Side-chain edits in a nanobody against yeast ESS1

The target is the peptidyl-prolyl cis-trans isomerase ESS1 of Saccharomyces cerevisiae: MPSDVASRTGLPTPWTVRYSKSKKREYFFNPETKHSQWEEPEGTNKDQLHKHLRDHPVRVRCLHILIKHKDSRRPASHRSENITISKQDATDELKTLITRLDDDSKTNSFEALAKERSDCSSYKRGGDLGWFGRGEMQPSFEDAAFQLKVGEVSDIVESGSGVHVIKRVG

The starting binder is a 117-residue nanobody: EVQLVESGGGLVQPGGSLTLSCAASGFTSGIDVMAWYRQAPGKKRELVAFILDSGKTNYMDSVKGRFTISRDNAKNSVYLQMNSLRAEDTAVYYCAALKIKRTPFSWGQGTLVTVSS

The site combines a target helix, bearing Asp92, Lys95, Thr96, Ile98 and Thr99, with target loop residues Leu101 and Glu152 to Ile156. The binder's CDR1 and CDR2 loops face the helix, while CDR3 reaches both helix and loops. Numbering is sequential along each chain and follows no antibody scheme. Nothing here is measured; structures and outcomes alike are computed predictions. Each round edits the parent sequence, the best design up to that point.

What happens to binding in the V33T, L52H, I100R variant? It likely falls sharply, so the parent sequence stays. In the parent, binder Val33 touches target Thr99, binder Leu52 lies against target Asp92 and Lys95, and binder Ile100 sits among target Lys95, Ile98, Asp155 and Ile156. The variant cannot be placed reliably on the target. Making all three nonpolar side chains polar probably spoils their packing, but no single edit can be blamed.

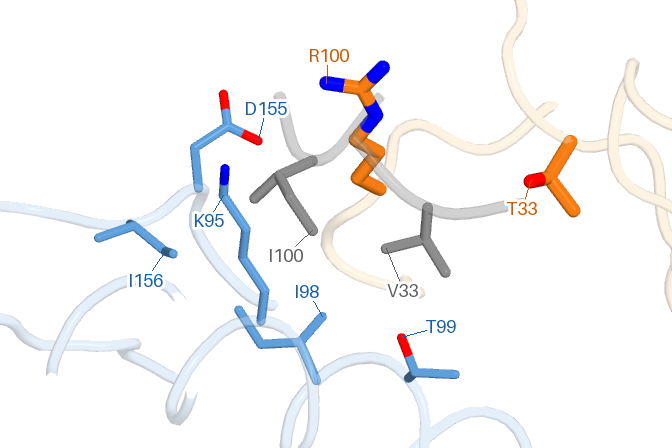
I100R and V33T near target Lys95, Ile98, Thr99, Asp155 and Ile156, with old side chains gray, new ones orange and target residues blue. Only one of the repeated predictions is pictured each time, with dashes for its possible hydrogen bonds; the discussion ignores those that don't recur across predictions.

Is the I100V variant a stronger binder? Yes, it is predicted to be stronger, and it becomes the parent sequence. Valine, one carbon smaller, keeps the contacts with target Ile98, Asp155 and Ile156 and gives up target Lys95. Binder Leu98 now reaches target Ile98, which suggests slightly closer seating, although binder Asp32 also approaches the like charge of target Asp155.

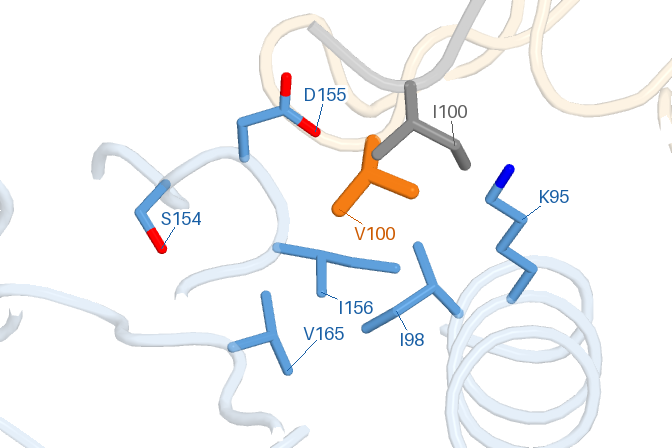
I100V among target Lys95, Ile98, Asp155 and Ile156.

If R102N and T103L go into the binder, is the complex more or less stable? More stable, by prediction, and both edits are carried forward. Neither arginine nor asparagine at binder position 102 holds a lasting contact here. Binder Thr103 touches target Leu101, whereas leucine meets target Ile98 and Val153. Covering these nonpolar side chains plausibly helps, though the edits are not tested separately.

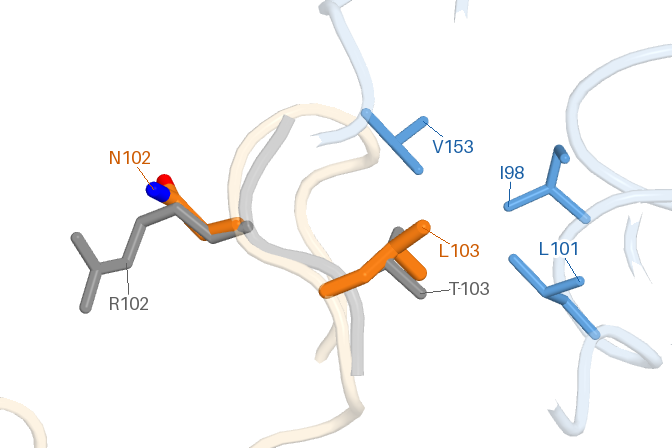
T103L and R102N with target Ile98, Leu101 and Val153.

True or false: the K56N, L103M variant binds less tightly than the parent sequence. False; predicted binding is roughly equal, and the parent stays. Binder Lys56 rests against target Asp92, and asparagine hydrogen-bonds to it instead. Methionine keeps leucine's contacts with target Ile98 and Val153 and adds target Leu101. The extra contacts bring no evident gain.

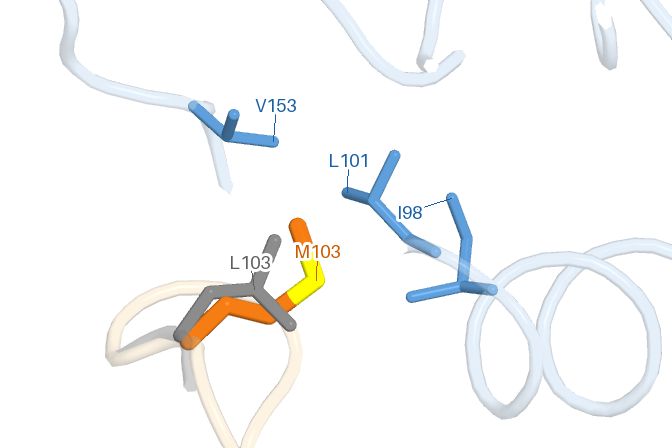
L103M with target Ile98, Leu101 and Val153.

What happens to binding in the K56V variant? It likely stays put, and the edit is not kept. The short valine only grazes target Asp92, where lysine lies against it. Losing a positive charge beside an aspartate might seem costly, but this CDR2 position appears to contribute little.

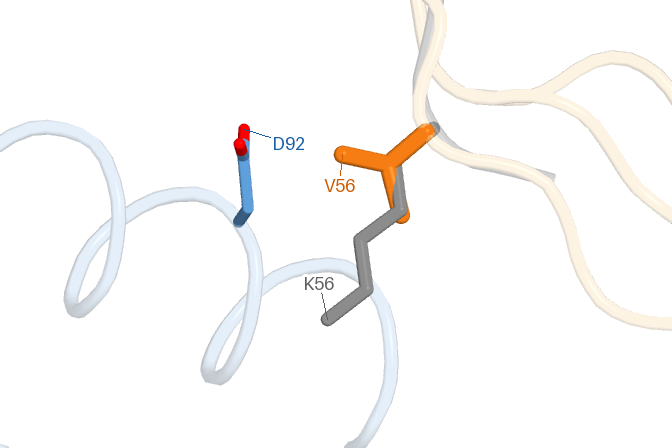
K56V beside target Asp92.

Is the V100K variant a stronger binder? No, it is predicted to be far weaker and is dropped. Binder Val100 nestles against target Ile98, Asp155 and Ile156, while lysine merely brushes the aspartate. The binder shifts, parting its Asp32 from target Lys95 and its Val33 from target Thr99. A long, charged side chain seems unsuited to this partly nonpolar spot, even with an opposite charge nearby.

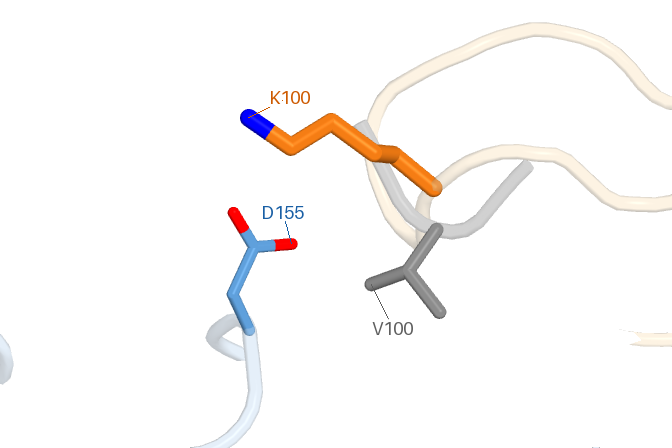
V100K near target Asp155, with the old binder laid onto the new pose.

If D53Q and L98Q go into the binder, is the complex more or less stable? It is computed to be far less stable, so neither edit is kept. Binder Asp53 forms a salt bridge with target Lys95, despite the nearby negative charge of target Asp92; glutamine finds no regular partner. Binder Leu98 skims target Ile98 and Thr99, whereas its replacement hydrogen-bonds to target Glu93 in a different pose. The lost salt bridge, the lost nonpolar side chain or both could be responsible.

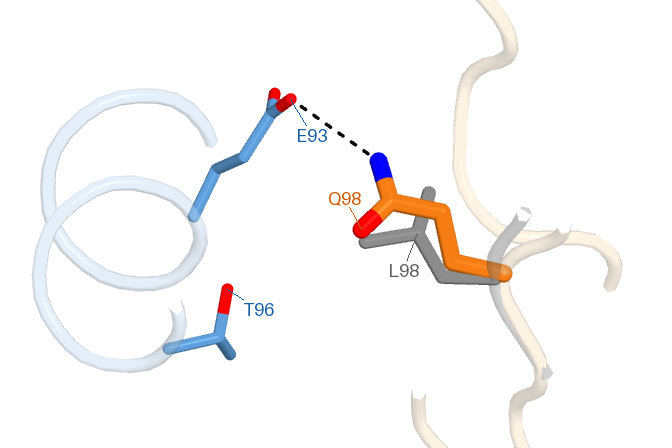
L98Q near target Glu93 and Thr96, with the old binder laid onto the new pose.

True or false: the K56N, L103F variant binds less tightly than the parent sequence. False; modelled binding is about level, and the parent stands. Binder Asn56 again hydrogen-bonds to target Asp92. Phenylalanine leaves leucine's partners, target Ile98 and Val153, for target Leu101, so one nonpolar contact may substitute for another.

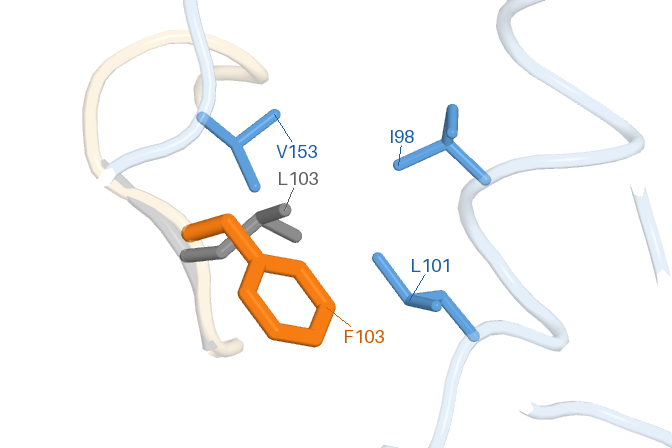
L103F with target Ile98, Leu101 and Val153.

What happens to binding in the K101I, L103Y variant? It likely changes little, and neither edit is kept. Isoleucine retains lysine's contact with target Asp155 and adds target Ser154. Tyrosine gives up target Ile98 and Val153 to lean on target Leu101 and hydrogen-bond to its backbone. Binder position 103 seems to have room for varied large side chains.

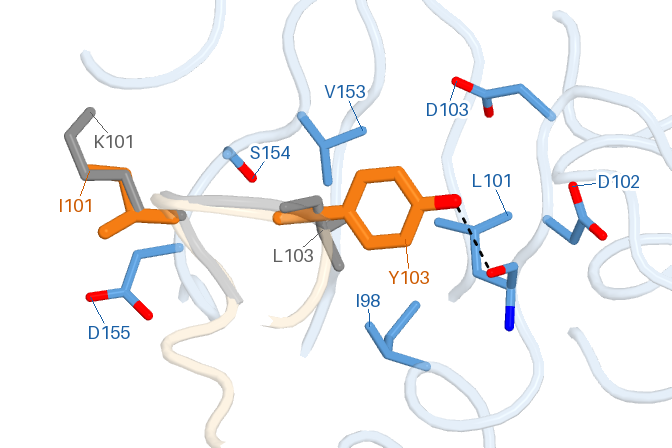
L103Y and K101I with target Ile98, Leu101, Val153, Ser154 and Asp155.

Is the L52Q, S54R, K56I variant a stronger binder? No, it is expected to be much weaker, and the parent sequence stays. Glutamine keeps leucine's contacts with target Asp92 and Lys95 and adds hydrogen bonds to target Thr96 and the Asp92 backbone. Isoleucine, like lysine, touches target Asp92. Arginine replaces serine's hydrogen bond to that aspartate with a salt bridge and bonds to target Gln88, but brings positive charge close to target Lys95. Binder Asp53 loses its salt bridge to that lysine, and binder Asp32 its packing against it. This disruption may outweigh the new bonds, including a salt bridge from binder Lys44 to target Asp104, though no edit is isolated.

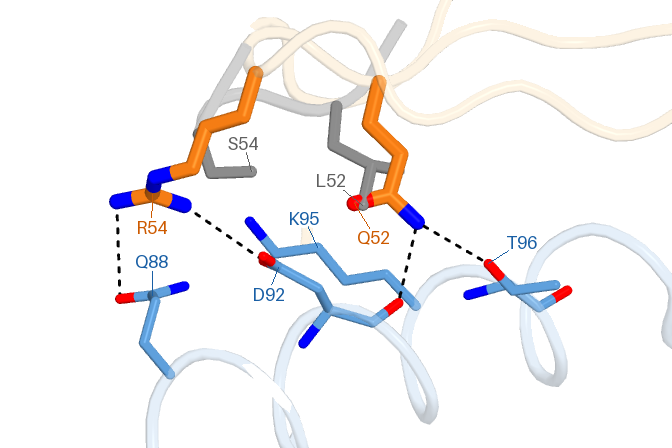
L52Q and S54R with target Gln88, Asp92, Lys95 and Thr96.

If V100H goes into the binder, is the complex more or less stable? Far less stable, as modelled, and the edit is dropped. Valine's packing with target Ile98, Asp155 and Ile156 dwindles to glancing contact with Ile98 and Asp155. The binder shifts, again losing CDR1 contacts with target Lys95 and Thr99. The ring is probably too bulky or too polar for this spot.

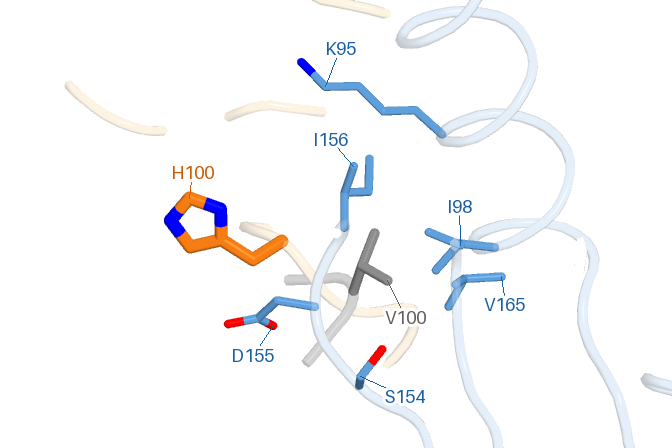
V100H among target Lys95, Ile98, Asp155 and Ile156.

True or false: the K101Q variant binds less tightly than the parent sequence. False; predicted binding is much the same, and lysine stays. Glutamine lies against target Asp155 just as lysine does, which suggests that binder position 101 needs no positive charge.

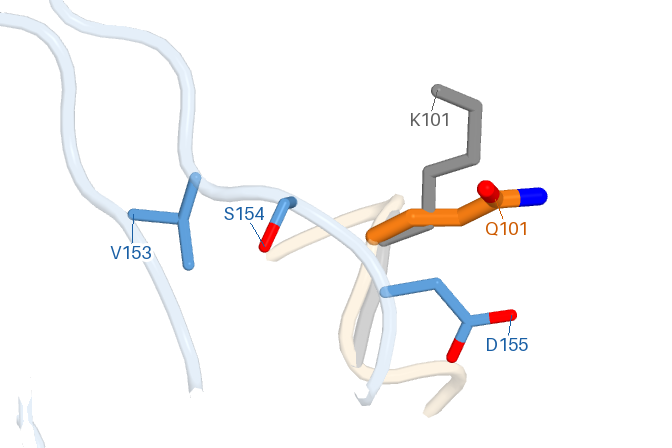
K101Q beside target Val153, Ser154 and Asp155.

What happens to binding in the K56D variant? It likely holds steady, and the parent sequence is unchanged. Lysine's contact with target Asp92 gives way to a close pairing of negative charges. Water may screen the repulsion, but the contacts alone do not explain why it costs so little.

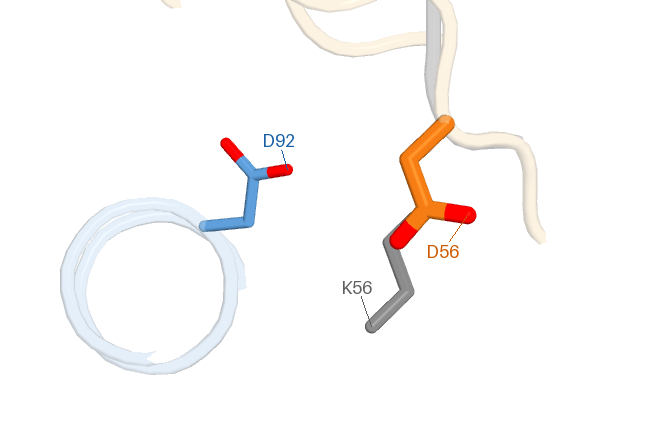
K56D beside target Asp92.

Is the L98Y variant a stronger binder? No, it is computed to be far weaker and is set aside. Leucine lightly touches target Ile98 and Thr99, while tyrosine settles against the threonine. Binder Phe50 loses target Thr96, and binder Leu103 loses target Ile98 and Val153. The larger ring seems to disturb neighboring packing, a cost that new contacts, including a salt bridge from binder Lys99 to target Asp155, do not repay.

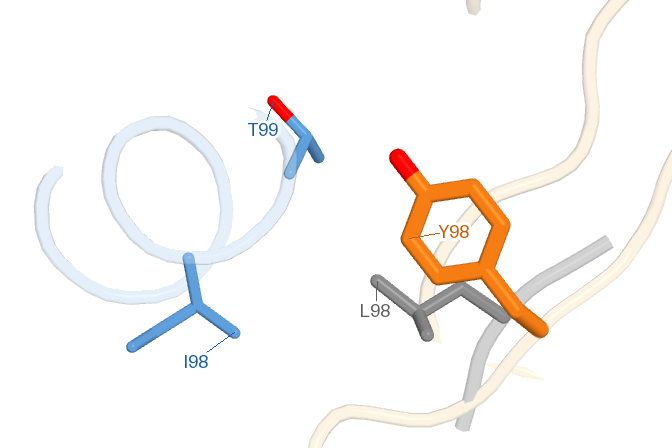
L98Y with target Ile98 and Thr99.

If K56V, P104T and F105W go into the binder, is the complex more or less stable? Slightly more stable, by prediction, and the variant becomes the parent sequence. Binder Val56 only grazes target Asp92, binder position 104 has no lasting contact before or after, and tryptophan meets target Thr99 as phenylalanine does. Binder Phe50, Leu98 and Asn102 gain contacts with target Thr99, Ile98 and Glu152, respectively, while binder Val33 loses target Thr99 and binder Leu103 loses target Ile98. Since K56V alone is neutral, the small gain may come from the CDR3 edits adjusting the loop.

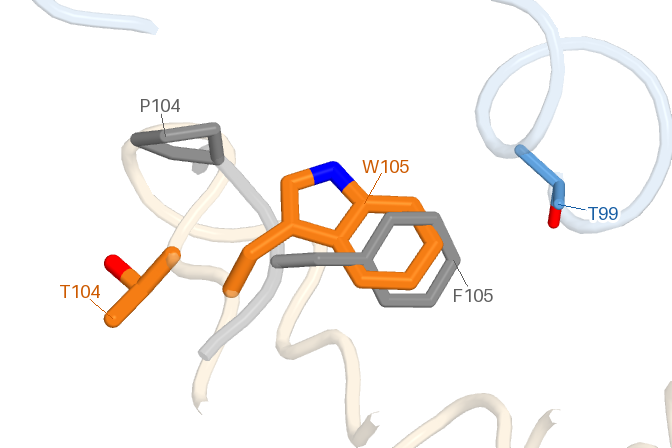
F105W and P104T near target Thr99.

True or false: the V56D, N102F, W105H variant binds less tightly than the parent sequence. True, it is predicted to bind less tightly and is dropped. In the parent, binder Asn102 touches target Glu152 and hydrogen-bonds to the backbone of target Val153 through both backbone and side chain. Phenylalanine loses all this and just brushes target Asp155, while histidine loses tryptophan's contact with target Thr99. Binder Asp56 sits near the like charge of target Asp92, but that is tolerated in K56D, so the CDR3 edits are the likelier cause.

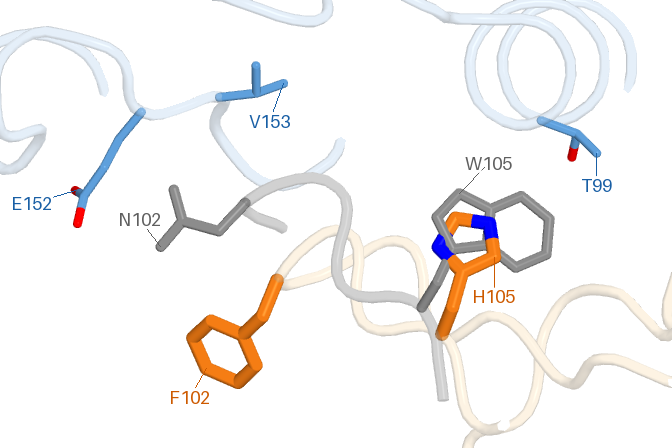
N102F and W105H with target Thr99, Glu152 and Val153.

What happens to binding in the V56I, V100I, W105Y variant? It likely stays put, and so does the parent sequence. Binder Ile56 meets target Asp92 more fully than valine, binder Ile100 keeps target Ile98 while trading target Asp155 for Lys95, and binder Tyr105 only skims target Thr99. Small gains and losses may cancel.

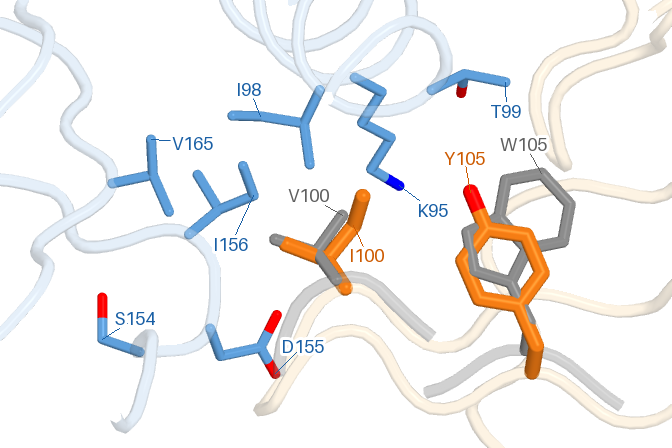
V100I and W105Y with target Lys95, Ile98, Thr99 and Asp155.

Is the K99R, V100I variant a stronger binder? No, it is expected to bind about as well, and neither edit is kept. Binder position 99 has no persistent target partner with either side chain. Isoleucine keeps valine's contacts with target Ile98 and Asp155 and adds target Lys95, while binder Leu98 loses target Ile98. Valine's earlier advantage may therefore depend on the surrounding sequence.

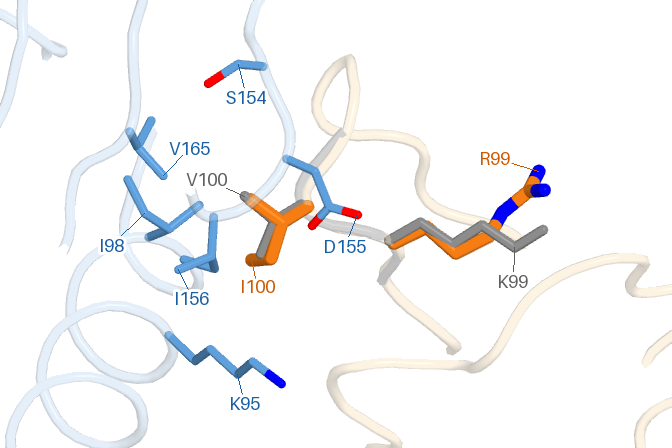
V100I and K99R with target Lys95, Ile98, Asp155 and Ile156.

The best design overall carries K56V, I100V, R102N, T103L, P104T and F105W. It has a confidently modelled interface and is predicted to bind far better than the start.

Its sequence is: EVQLVESGGGLVQPGGSLTLSCAASGFTSGIDVMAWYRQAPGKKRELVAFILDSGVTNYMDSVKGRFTISRDNAKNSVYLQMNSLRAEDTAVYYCAALKVKNLTWSWGQGTLVTVSS

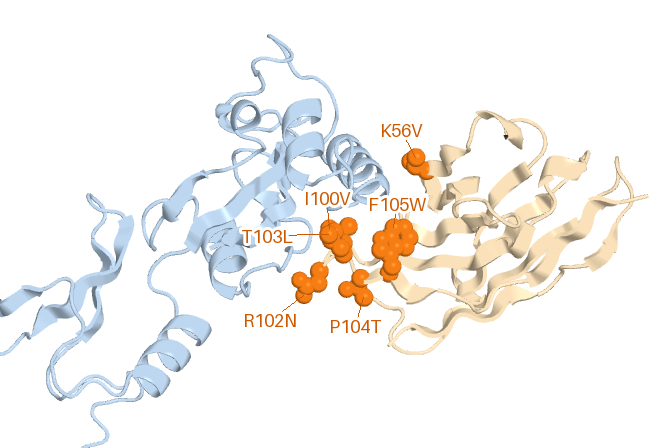
The whole final complex, with the target pale blue, the binder pale orange and side chains that differ from the start as orange spheres.

The predictions favor a binder that meets the helix's charges and covers the nonpolar surface beside them. Binder Asp32 and Asp53 pair with target Lys95, binder Ser54 hydrogen-bonds to target Asp92, and binder Phe50 and Leu52 lie along the helix. In CDR3, they favor a compact, branched, nonpolar residue at position 100, valine or in some settings isoleucine, and leucine at 98, both against target Ile98. Combined edits give less direct support for binder Asn102 bonding to the target Val153 backbone, a sizable, mostly nonpolar side chain at binder position 103, and tryptophan or a similar aromatic at 105 against target Thr99. Binder positions 56 and 101 appear permissive. The predictions argue against lysine or histidine at binder position 100, tyrosine at 98, and combinations that strip the partners from target Lys95, even when they add bonds elsewhere.